# Substitutions in a nanobody against a Paniceae thioredoxin domain

A tryptophan, just ahead of the paired cysteines typical of thioredoxins, marks this site on a thioredoxin domain-containing protein from Paniceae grasses. The site also takes in an acidic loop, a short helix and the loop that follows it.

Target sequence: MGCCGSSAVDDEEHLDYSAGKVTIIPDLRCWELKLNEASELGQTVVVKFSATWCGPCRNAAPVFAELSLKHSDLLFMSIDVDELPELVTQFDVRATPTFIFMRDKKEIDKLVGGNQEDLQKKFDPYCQQN

Starting nanobody (VHH): QVQLVESGGGLVQAGGSLRLSCAASGRTSGISSMGWFRQAPGKERESVAAIRWRDGRAHYADSVKGRFTISRDNSKNTVYLQMNSLKPEDTAVYYCAAIQLHPGYGIHIDIYWGQGTQVTVSS

Predicted starting complex, target first:
């Protein structure tokens, strides 16, 4: 039973994830539910901290969405720094965009900034050839 | 630079109440939220409560819901934490935190911490 990604999320605020499977997290309840689900599945989570008024965040949104299709075994999530300041403080987020990689509800890696090459490189360990 | 000054901590018996306050001063434009964290000896710092500045929406840790209330002074950059029905498990150093957003080409986020105020709840 999903609590996230409803049409009530402010897609008009210029973060375009329409090309992919990015879960928009509107509150702490949804955050906890999604982390619990991912932990039960042993799934790695990638969290993008963003603001709609942030140009680099808007530029990174379609790339993030494309990565979510390429790495469909990972859970991709988007956090608005204005909506969830508790998480900004918890993960010591000092710039947007910031990407946090998580396993079993714990941070395992962090990338600051919207550089596409750096972001793609973070996914090298998750590239699997069948 | 933003400075945060906490007050209101102290010693109280279980079941009692305390009210913490935190005043922000300095270059406070762009503060988007303020809140409280706590750290007990030998434990990690944990979130307690936070309030979003633009609309006053509050969030609470499950361990304090129904007992603690965060509020703000409409005319000042000050937040309060009303702590009721205190338990020995609430004993910790309580830290005020503030998030300041700096819009521009890149988004910079400053996170400020107060010095902490001790809350001790005796059984």
């Amino acid at each position: 039973m999903g609590c996230c990604g409803s049409s009530a999320v402010d897609d008009e605020e210029h973060l375009d994830y329409s090309a992919g499977k990015v879960t928009i997290i509107p509150d702490l309840r949804c955050w906890e539910l999604k982390l619990n689900e991912a932990s039960e599945l042993g799934q790695t989570v990638v969290v993008k901290f963003s603001a709609t008024w942030c140009g680099p965040c808007r530029n990174a949104a379609p790339v993030f969405a494309e990565l979510s299709l390429k790495h469909s075994d990972l859970l991709f999530m988007s956090i608005d720094v204005d909506e969830l300041p508790e998480l900004v403080t918890q993960f010591d987020v000092r710039a947007t965009p910031t990407f946090i990689f998580m396993r079993d509800k714990k941070e395992i890696d962090k990338l600051v900034g919207g550089n596409q090459e750096d972001l793609q490189k973070k996914f090298d360990p998750y590239c699997q050839q069948n | 630079q933003v400075q945060l000054v906490e007050s209101g901590g102290g010693l109280v018996q279980a079941g009692g109440s305390l009210r913490l306050s935190c005043a922000a001063s300095g270059r406070t434009s762009g503060i988007s939220s303020m809140g409280w964290f706590r750290q007990a000896p030998g434990k990690e710092r944990e979130s307690v409560a936070a309030i979003r500045w633009r609309d006053g929406r509050a969030h609470y840790a499950d361990s304090v819901k129904g007992r603690f209330t965060i509020s703000r002074d409409n005319s000042k950059n000050t937040v309060y934490l009303q702590m009721n029905s205190l338990k020995p498990e609430d004993t910790a150093v309580y830290y005020c935190a503030a998030i300041q957003l700096h819009p521009g080409y890149g988004i910079h986020i400053d996170i400020y911490w107060g010095q902490g105020t001790q809350v001790t709840v005796s059984s």

All structures and outcomes here come from computation, and none has been measured experimentally. Numbering is sequential along each chain, and residues belong to the binder unless labelled as the target's. Each variant is built on and compared with the reference, the best design so far, which is initially the starting nanobody.

## Ser32→Arg, Pro103→Trp and His108→Trp

What happens to predicted affinity when Ser32→Arg, Pro103→Trp and His108→Trp are introduced?

Result: Predicted affinity falls sharply, and the reference stays.

Ser32 in CDR1 only grazes target Asp82, while Pro103 and His108 in CDR3 brush target Trp53 and Arg94, respectively. The variant cannot be placed reliably on the target. These margins may lack room for larger side chains, but no single substitution can be blamed.

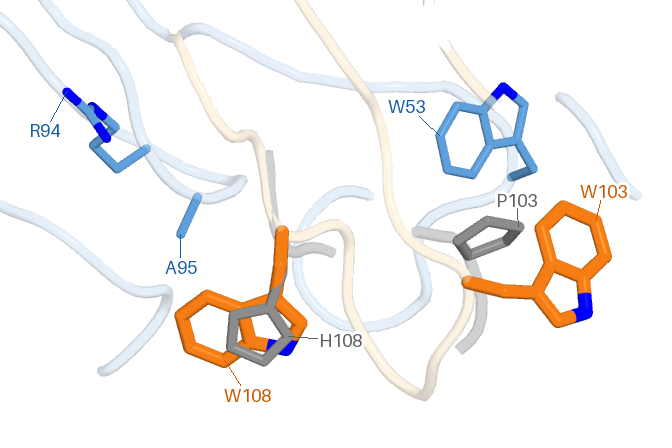
His108→Trp and Pro103→Trp near target Trp53, Arg94 and Ala95, with old side chains gray, new ones orange and target residues blue. Only one of the repeated predictions is pictured each time, with dashes for its possible hydrogen bonds; the text goes by what most predictions agree on, which may be fewer bonds.

## Leu101→Ile, Ile109→Thr and Ile111→Leu

Is the variant with Leu101→Ile, Ile109→Thr and Ile111→Leu predicted to be the better binder?

Result: No, it is predicted to be far worse and is discarded.

In the reference CDR3, Leu101 rests against target Trp53. Ile109 contacts target Val81, Val88, Val93, Arg94 and Ala95, and Ile111 meets target Val88, Thr89, Asp92 and Arg94. No dependable complex emerges for the variant. Threonine may be too polar for this largely hydrophobic patch, and altered branching at the other positions could also spoil the fit.

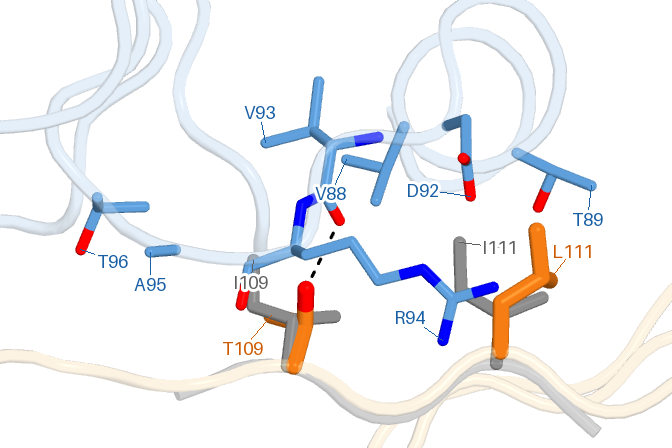
Ile109→Thr and Ile111→Leu beside target Val88, Thr89, Val93 and Arg94.

## Tyr105→Met

Might the Tyr105→Met variant be expected to bind more poorly?

Result: No; predicted binding is similar, and the reference is unchanged.

Tyr105 in CDR3 skims target Gly55 and Pro56, whereas methionine makes no lasting contact. The aromatic ring appears to contribute little.

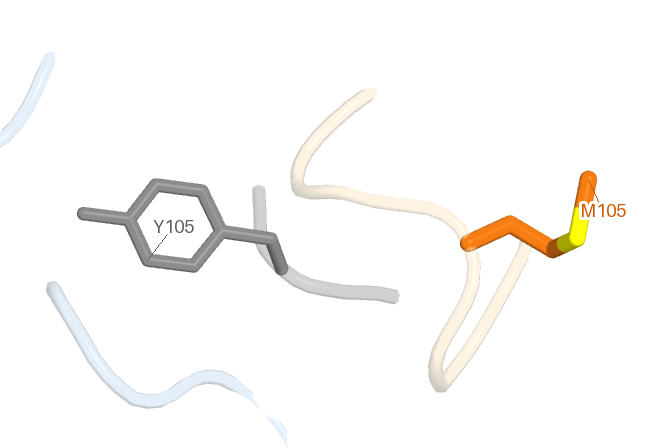
Tyr105→Met, with the old binder laid onto the new pose and no target residue close enough to draw.

## Ile107→Val

How does predicted affinity respond to Ile107→Val?

Result: Predicted affinity holds about steady, so the reference keeps isoleucine.

At this CDR3 position, both residues contact target Trp53, Cys54 and Thr96 and form a backbone-to-backbone hydrogen bond with that threonine. Valine adds another hydrogen bond to it, while Ile111 loses touch with target Asp92. Isoleucine's extra carbon seems dispensable.

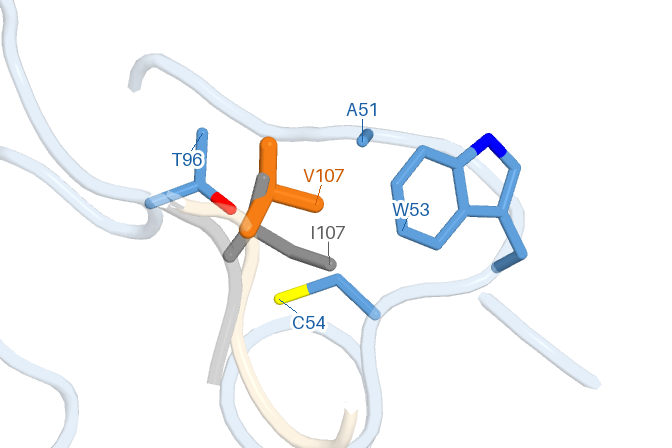
Ile107→Val among target Trp53, Cys54 and Thr96.

## Ile99→Val, Ile107→Tyr and Ile109→Phe

Are Ile99→Val, Ile107→Tyr and Ile109→Phe predicted to make a better binder?

Result: No, the variant is predicted to be worse and is set aside.

Ile99 in CDR3 lies against Pro85 and Val88 of the target helix, while Ile107 and Ile109 pair with the backbone of target Thr96 and Arg94. The variant has no trustworthy placement. Aromatic rings might push the paired backbones apart, or valine might cover the helix less well.

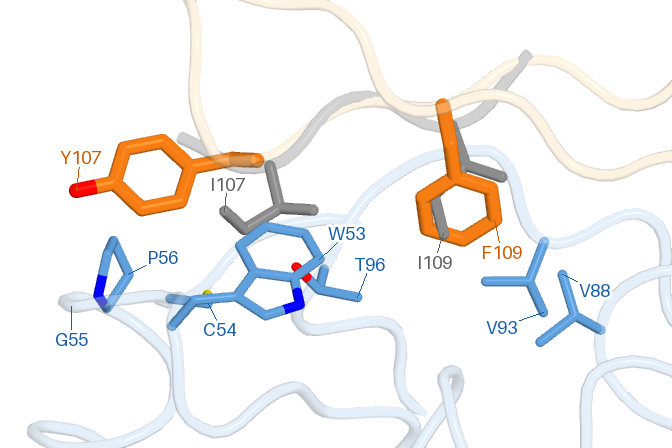
Ile109→Phe and Ile107→Tyr near target Trp53, Val88, Val93 and Thr96.

## Arg52→Met

Might Arg52→Met be expected to weaken binding?

Result: No; far better binding is predicted, and this variant becomes the reference.

Arg52 in CDR2 forms a salt bridge with target Glu83. Methionine instead settles against target Pro85, and Ile109 loses its contact with target Val81. A flexible, nonpolar side chain plausibly suits the proline ring and avoids the cost of stripping water from a charge. Target Glu83 still has a partner, pairing with Arg57.

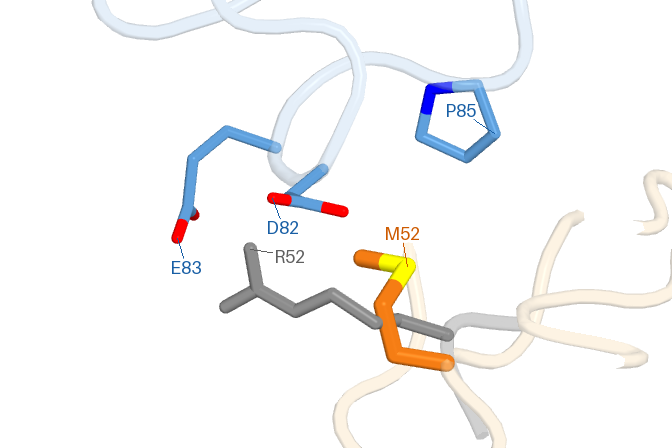
Arg52→Met beside target Asp82, Glu83 and Pro85.

## Leu101→Asn, Pro103→Val and Ile111→Tyr

What happens to computed affinity with Leu101→Asn, Pro103→Val and Ile111→Tyr?

Result: Computed affinity drops steeply, and none is kept.

Positions 101 and 103 touch target Trp53 before and after, and Asn101 adds a hydrogen bond to target Asp82. Tyr111 retains isoleucine's contacts and hydrogen-bonds to the backbone of target Val88 and Val93. Elsewhere, Arg54 gains a salt bridge with target Glu83, while Ala50 and His59 lose their packing against target Glu86. With so much gained, the contacts do not readily explain the drop.

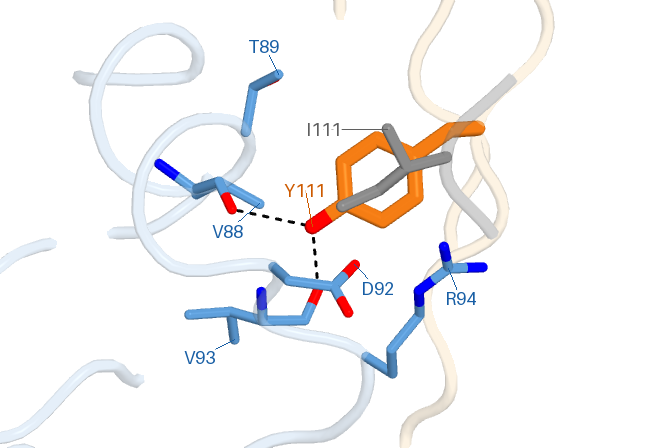
Ile111→Tyr near target Val88, Thr89, Asp92, Val93 and Arg94.

## Ile111→Val

Is the Ile111→Val variant predicted to be the better binder?

Result: No, it is predicted to be worse, so isoleucine stays.

Ile111 spans target Val88, Thr89, Asp92 and Arg94, but valine reaches only the arginine. Binder Asp62 also comes close to the like-charged target Glu32. Valine is probably too short to bridge the helix and the adjoining loop, although the same trimming is tolerated at position 107.

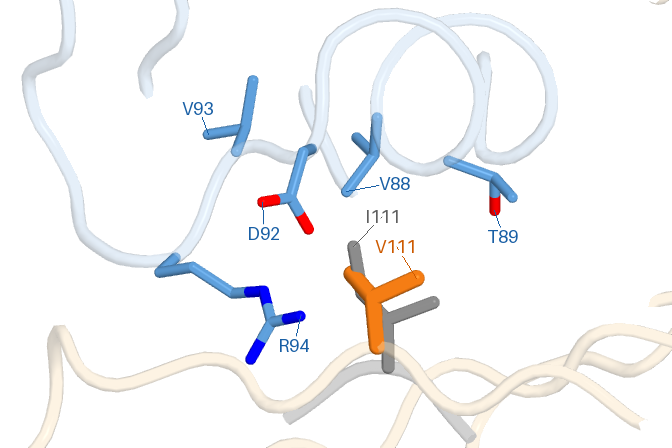
Ile111→Val beside target Val88, Thr89, Asp92 and Arg94.

## Arg57→Phe, Pro103→Gly and Ile109→Pro

Might the variant with Arg57→Phe, Pro103→Gly and Ile109→Pro be expected to bind more poorly?

Result: Yes, much poorer binding is expected, and the reference stands.

Arg57 in CDR2 pairs with target Glu83, Pro103 touches target Trp53, and Ile109 hydrogen-bonds to the backbone of target Arg94. The variant's binding geometry is uncertain. Phenylalanine lacks the charge, glycine loosens loops and proline has no backbone hydrogen to donate, so any of them could contribute.

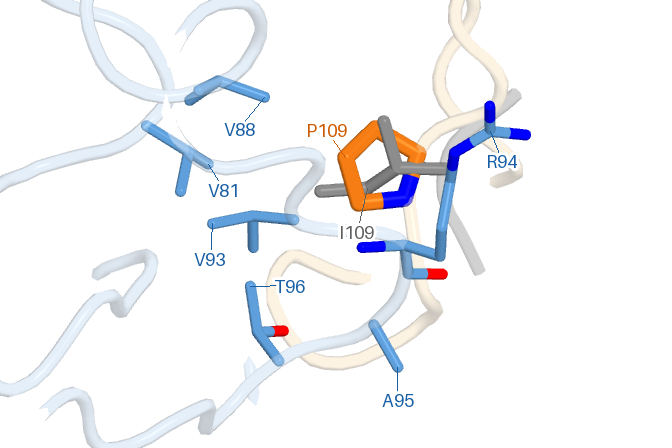
Ile109→Pro near target Val88, Val93 and Arg94, with the variant laid onto the reference pose.

## Ala50→Arg, Ile107→Tyr and Ile109→Pro

What do Ala50→Arg, Ile107→Tyr and Ile109→Pro do to predicted affinity?

Result: Predicted affinity falls a long way, and the variant is dropped.

Ala50 in CDR2 sits against target Glu86, and the two isoleucines hold CDR3 along target Thr96 and Arg94. No reliable complex is obtained. Arginine complements glutamate in charge but may not fit here, while tyrosine and proline could disturb the backbone pairing.

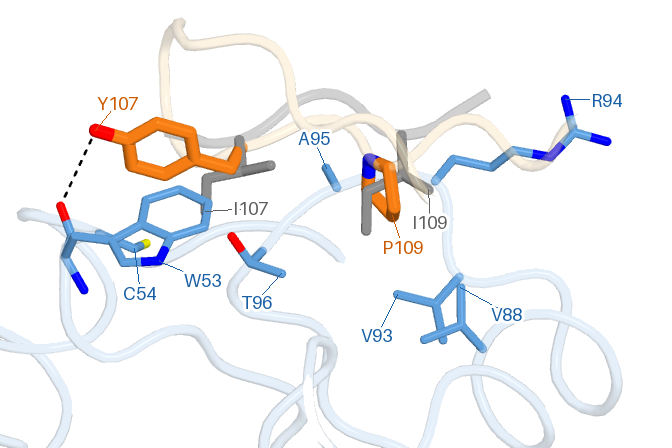
Ile107→Tyr and Ile109→Pro near target Trp53, Val88, Arg94 and Thr96.

## Ile107→Met

Is Ile107→Met predicted to give a better binder?

Result: No, it is predicted to be comparable and is not adopted.

Methionine keeps the packing against target Trp53 and Thr96 and the backbone pairing with the latter. It gives up target Cys54 and the additional hydrogen bond to target Thr96, and Ile109 loses target Val93. The retained contacts may matter more than exact side-chain shape.

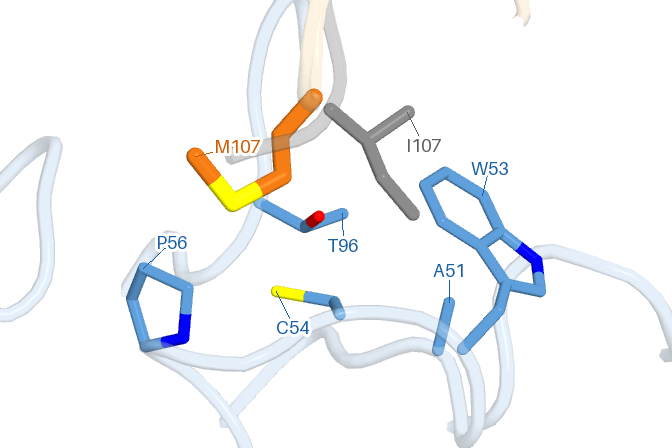
Ile107→Met among target Trp53, Cys54, Pro56 and Thr96.

## Ser33→Met, Arg57→His and His59→Tyr

Might Ser33→Met, Arg57→His and His59→Tyr be expected to weaken binding?

Result: Yes, far weaker binding is expected, leaving the reference in place.

Ser33 in CDR1 touches target Pro85. In CDR2, Arg57 pairs with target Glu83 and His59 hydrogen-bonds to target Glu86. The variant finds no convincing position. Crowding at the proline or loss of the glutamates' partners could be responsible.

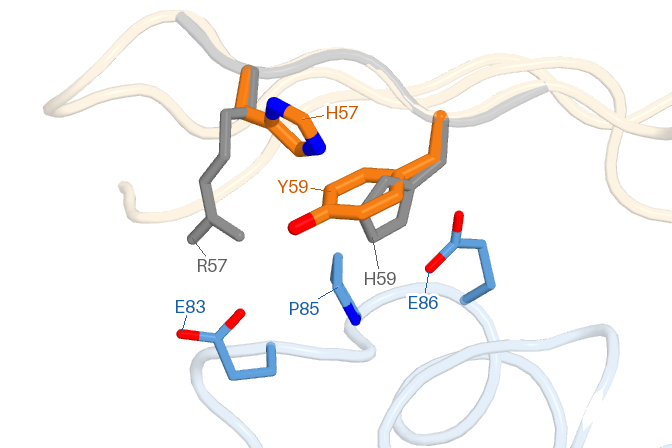
His59→Tyr and Arg57→His near target Glu83, Pro85 and Glu86, with the variant laid onto the reference pose.

## Ile99→Leu, Tyr105→Asp and Ile107→Val

What happens to predicted affinity when Ile99→Leu, Tyr105→Asp and Ile107→Val are introduced?

Result: Predicted affinity rises, and all three join Met52 in the new reference.

Leu99 still covers target Pro85 and Val88. Tyr105 leans on target Pro56, whereas aspartate has no stable partner. Val107 preserves isoleucine's packing and backbone pairing but lacks the additional hydrogen bond to target Thr96. Ala50, Ile109 and Ile111 lose target Glu86, Val93 and Val88, respectively. These contacts leave the gain unexplained. Ile107→Val alone is neutral in the starting nanobody, and no one substitution can take the credit here.

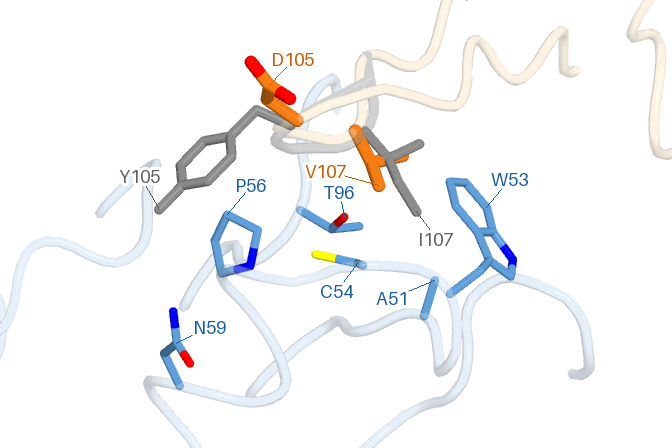
Ile107→Val and Tyr105→Asp near target Trp53, Cys54, Pro56 and Thr96.

## Ser33→Tyr, Leu99→Phe and Pro103→Val

Is the variant with Ser33→Tyr, Leu99→Phe and Pro103→Val predicted to bind better?

Result: No, it is predicted to be much worse and is not retained.

Ser33 and Leu99 both meet target Pro85, with Leu99 also reaching target Val88. Pro103 has no persistent contact in this reference. The variant cannot be positioned with confidence, perhaps because two aromatic rings crowd the same stretch of helix.

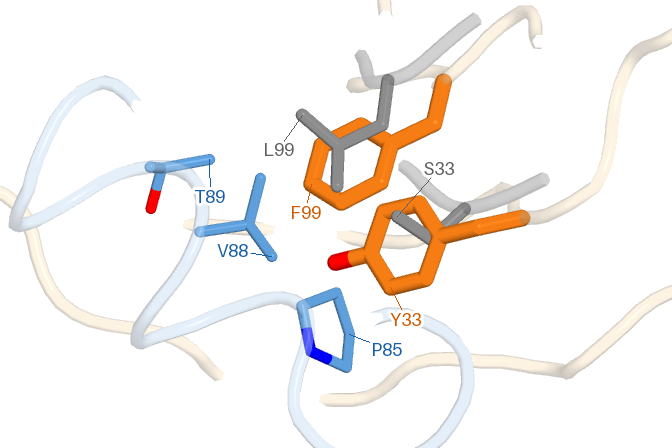
Leu99→Phe and Ser33→Tyr near target Pro85, Val88 and Thr89.

## Arg54→His

Might the Arg54→His variant be expected to bind more poorly?

Result: Yes, poorer binding is expected, so arginine stays.

Arg54 in CDR2 forms a salt bridge with target Glu83, while histidine makes no consistent contact. Being shorter and mostly uncharged at neutral pH, histidine probably cannot serve this acidic loop.

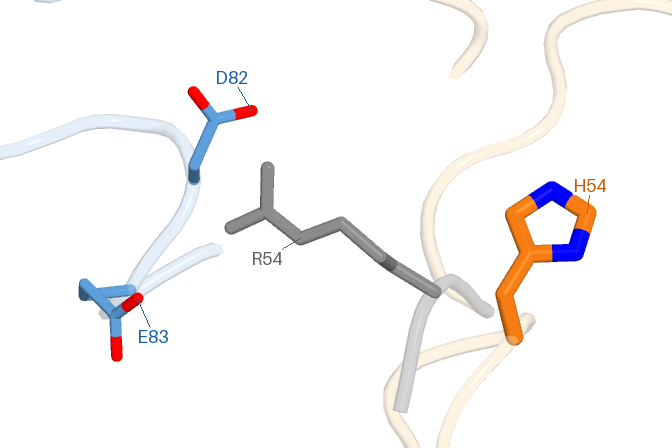
Arg54→His beside target Asp82 and Glu83.

## Met52→Trp, Arg57→Lys and Val107→Ile

How does computed affinity change with Met52→Trp, Arg57→Lys and Val107→Ile?

Result: Computed affinity falls markedly, and the reference is kept.

Trp52 retains target Pro85, adds contacts with target Asp82 and Glu83, and hydrogen-bonds to the aspartate's backbone. Ala50 regains target Glu86. However, Lys57 loses the salt bridge to target Glu83, and Ile107 hydrogen-bonds to target Thr96 without valine's packing. Isoleucine serves well at 107 in earlier references, so the bulky ring or the lost salt bridge seems the likelier cause, though neither is tested alone.

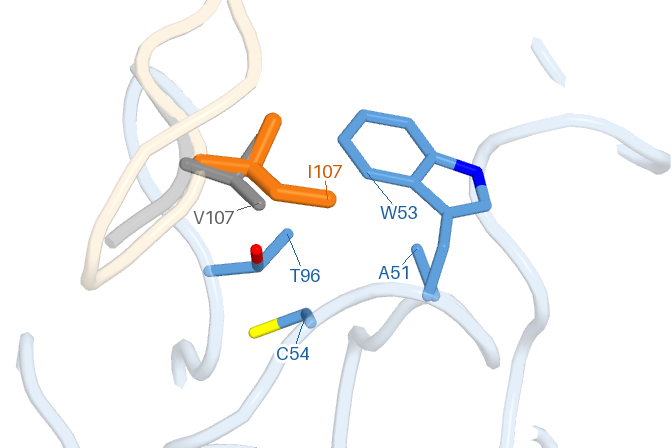
Val107→Ile near target Trp53, Cys54 and Thr96.

## The best design and what the target favors

The best design carries Arg52→Met, Ile99→Leu, Tyr105→Asp and Ile107→Val. It is predicted to bind far better than the starting nanobody, and its interface is modelled with confidence.

Final sequence: QVQLVESGGGLVQAGGSLRLSCAASGRTSGISSMGWFRQAPGKERESVAAIMWRDGRAHYADSVKGRFTISRDNSKNTVYLQMNSLKPEDTAVYYCAALQLHPGDGVHIDIYWGQGTQVTVSS

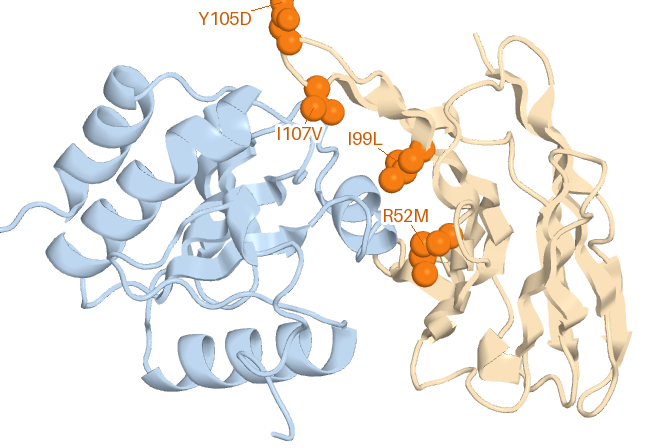
The whole final complex, with the target pale blue, the binder pale orange and side chains that differ from the start as orange spheres.

The predictions favor medium-sized nonpolar side chains on the target helix: Met52 and Leu99 at target Pro85, with small Ser33 alongside. Framework Phe37 and Trp113 cover target Thr89. At the acidic edge, they favor arginine at 54 and probably 57 for target Glu83, while His59 hydrogen-bonds to target Glu86.

In CDR3, the favored arrangement puts Leu101 against target Trp53 and pairs the backbones of residues 107 and 109 with target Thr96 and Arg94. Position 107 accepts valine, isoleucine or methionine, position 111 prefers isoleucine to valine, and position 105 needs no ring.

The predictions argue against arginine at 52, histidine at 54 and shortening residue 111. Replacing Ile109 and adding aromatic bulk within the interface also look unfavorable, although that evidence comes only from combined substitutions.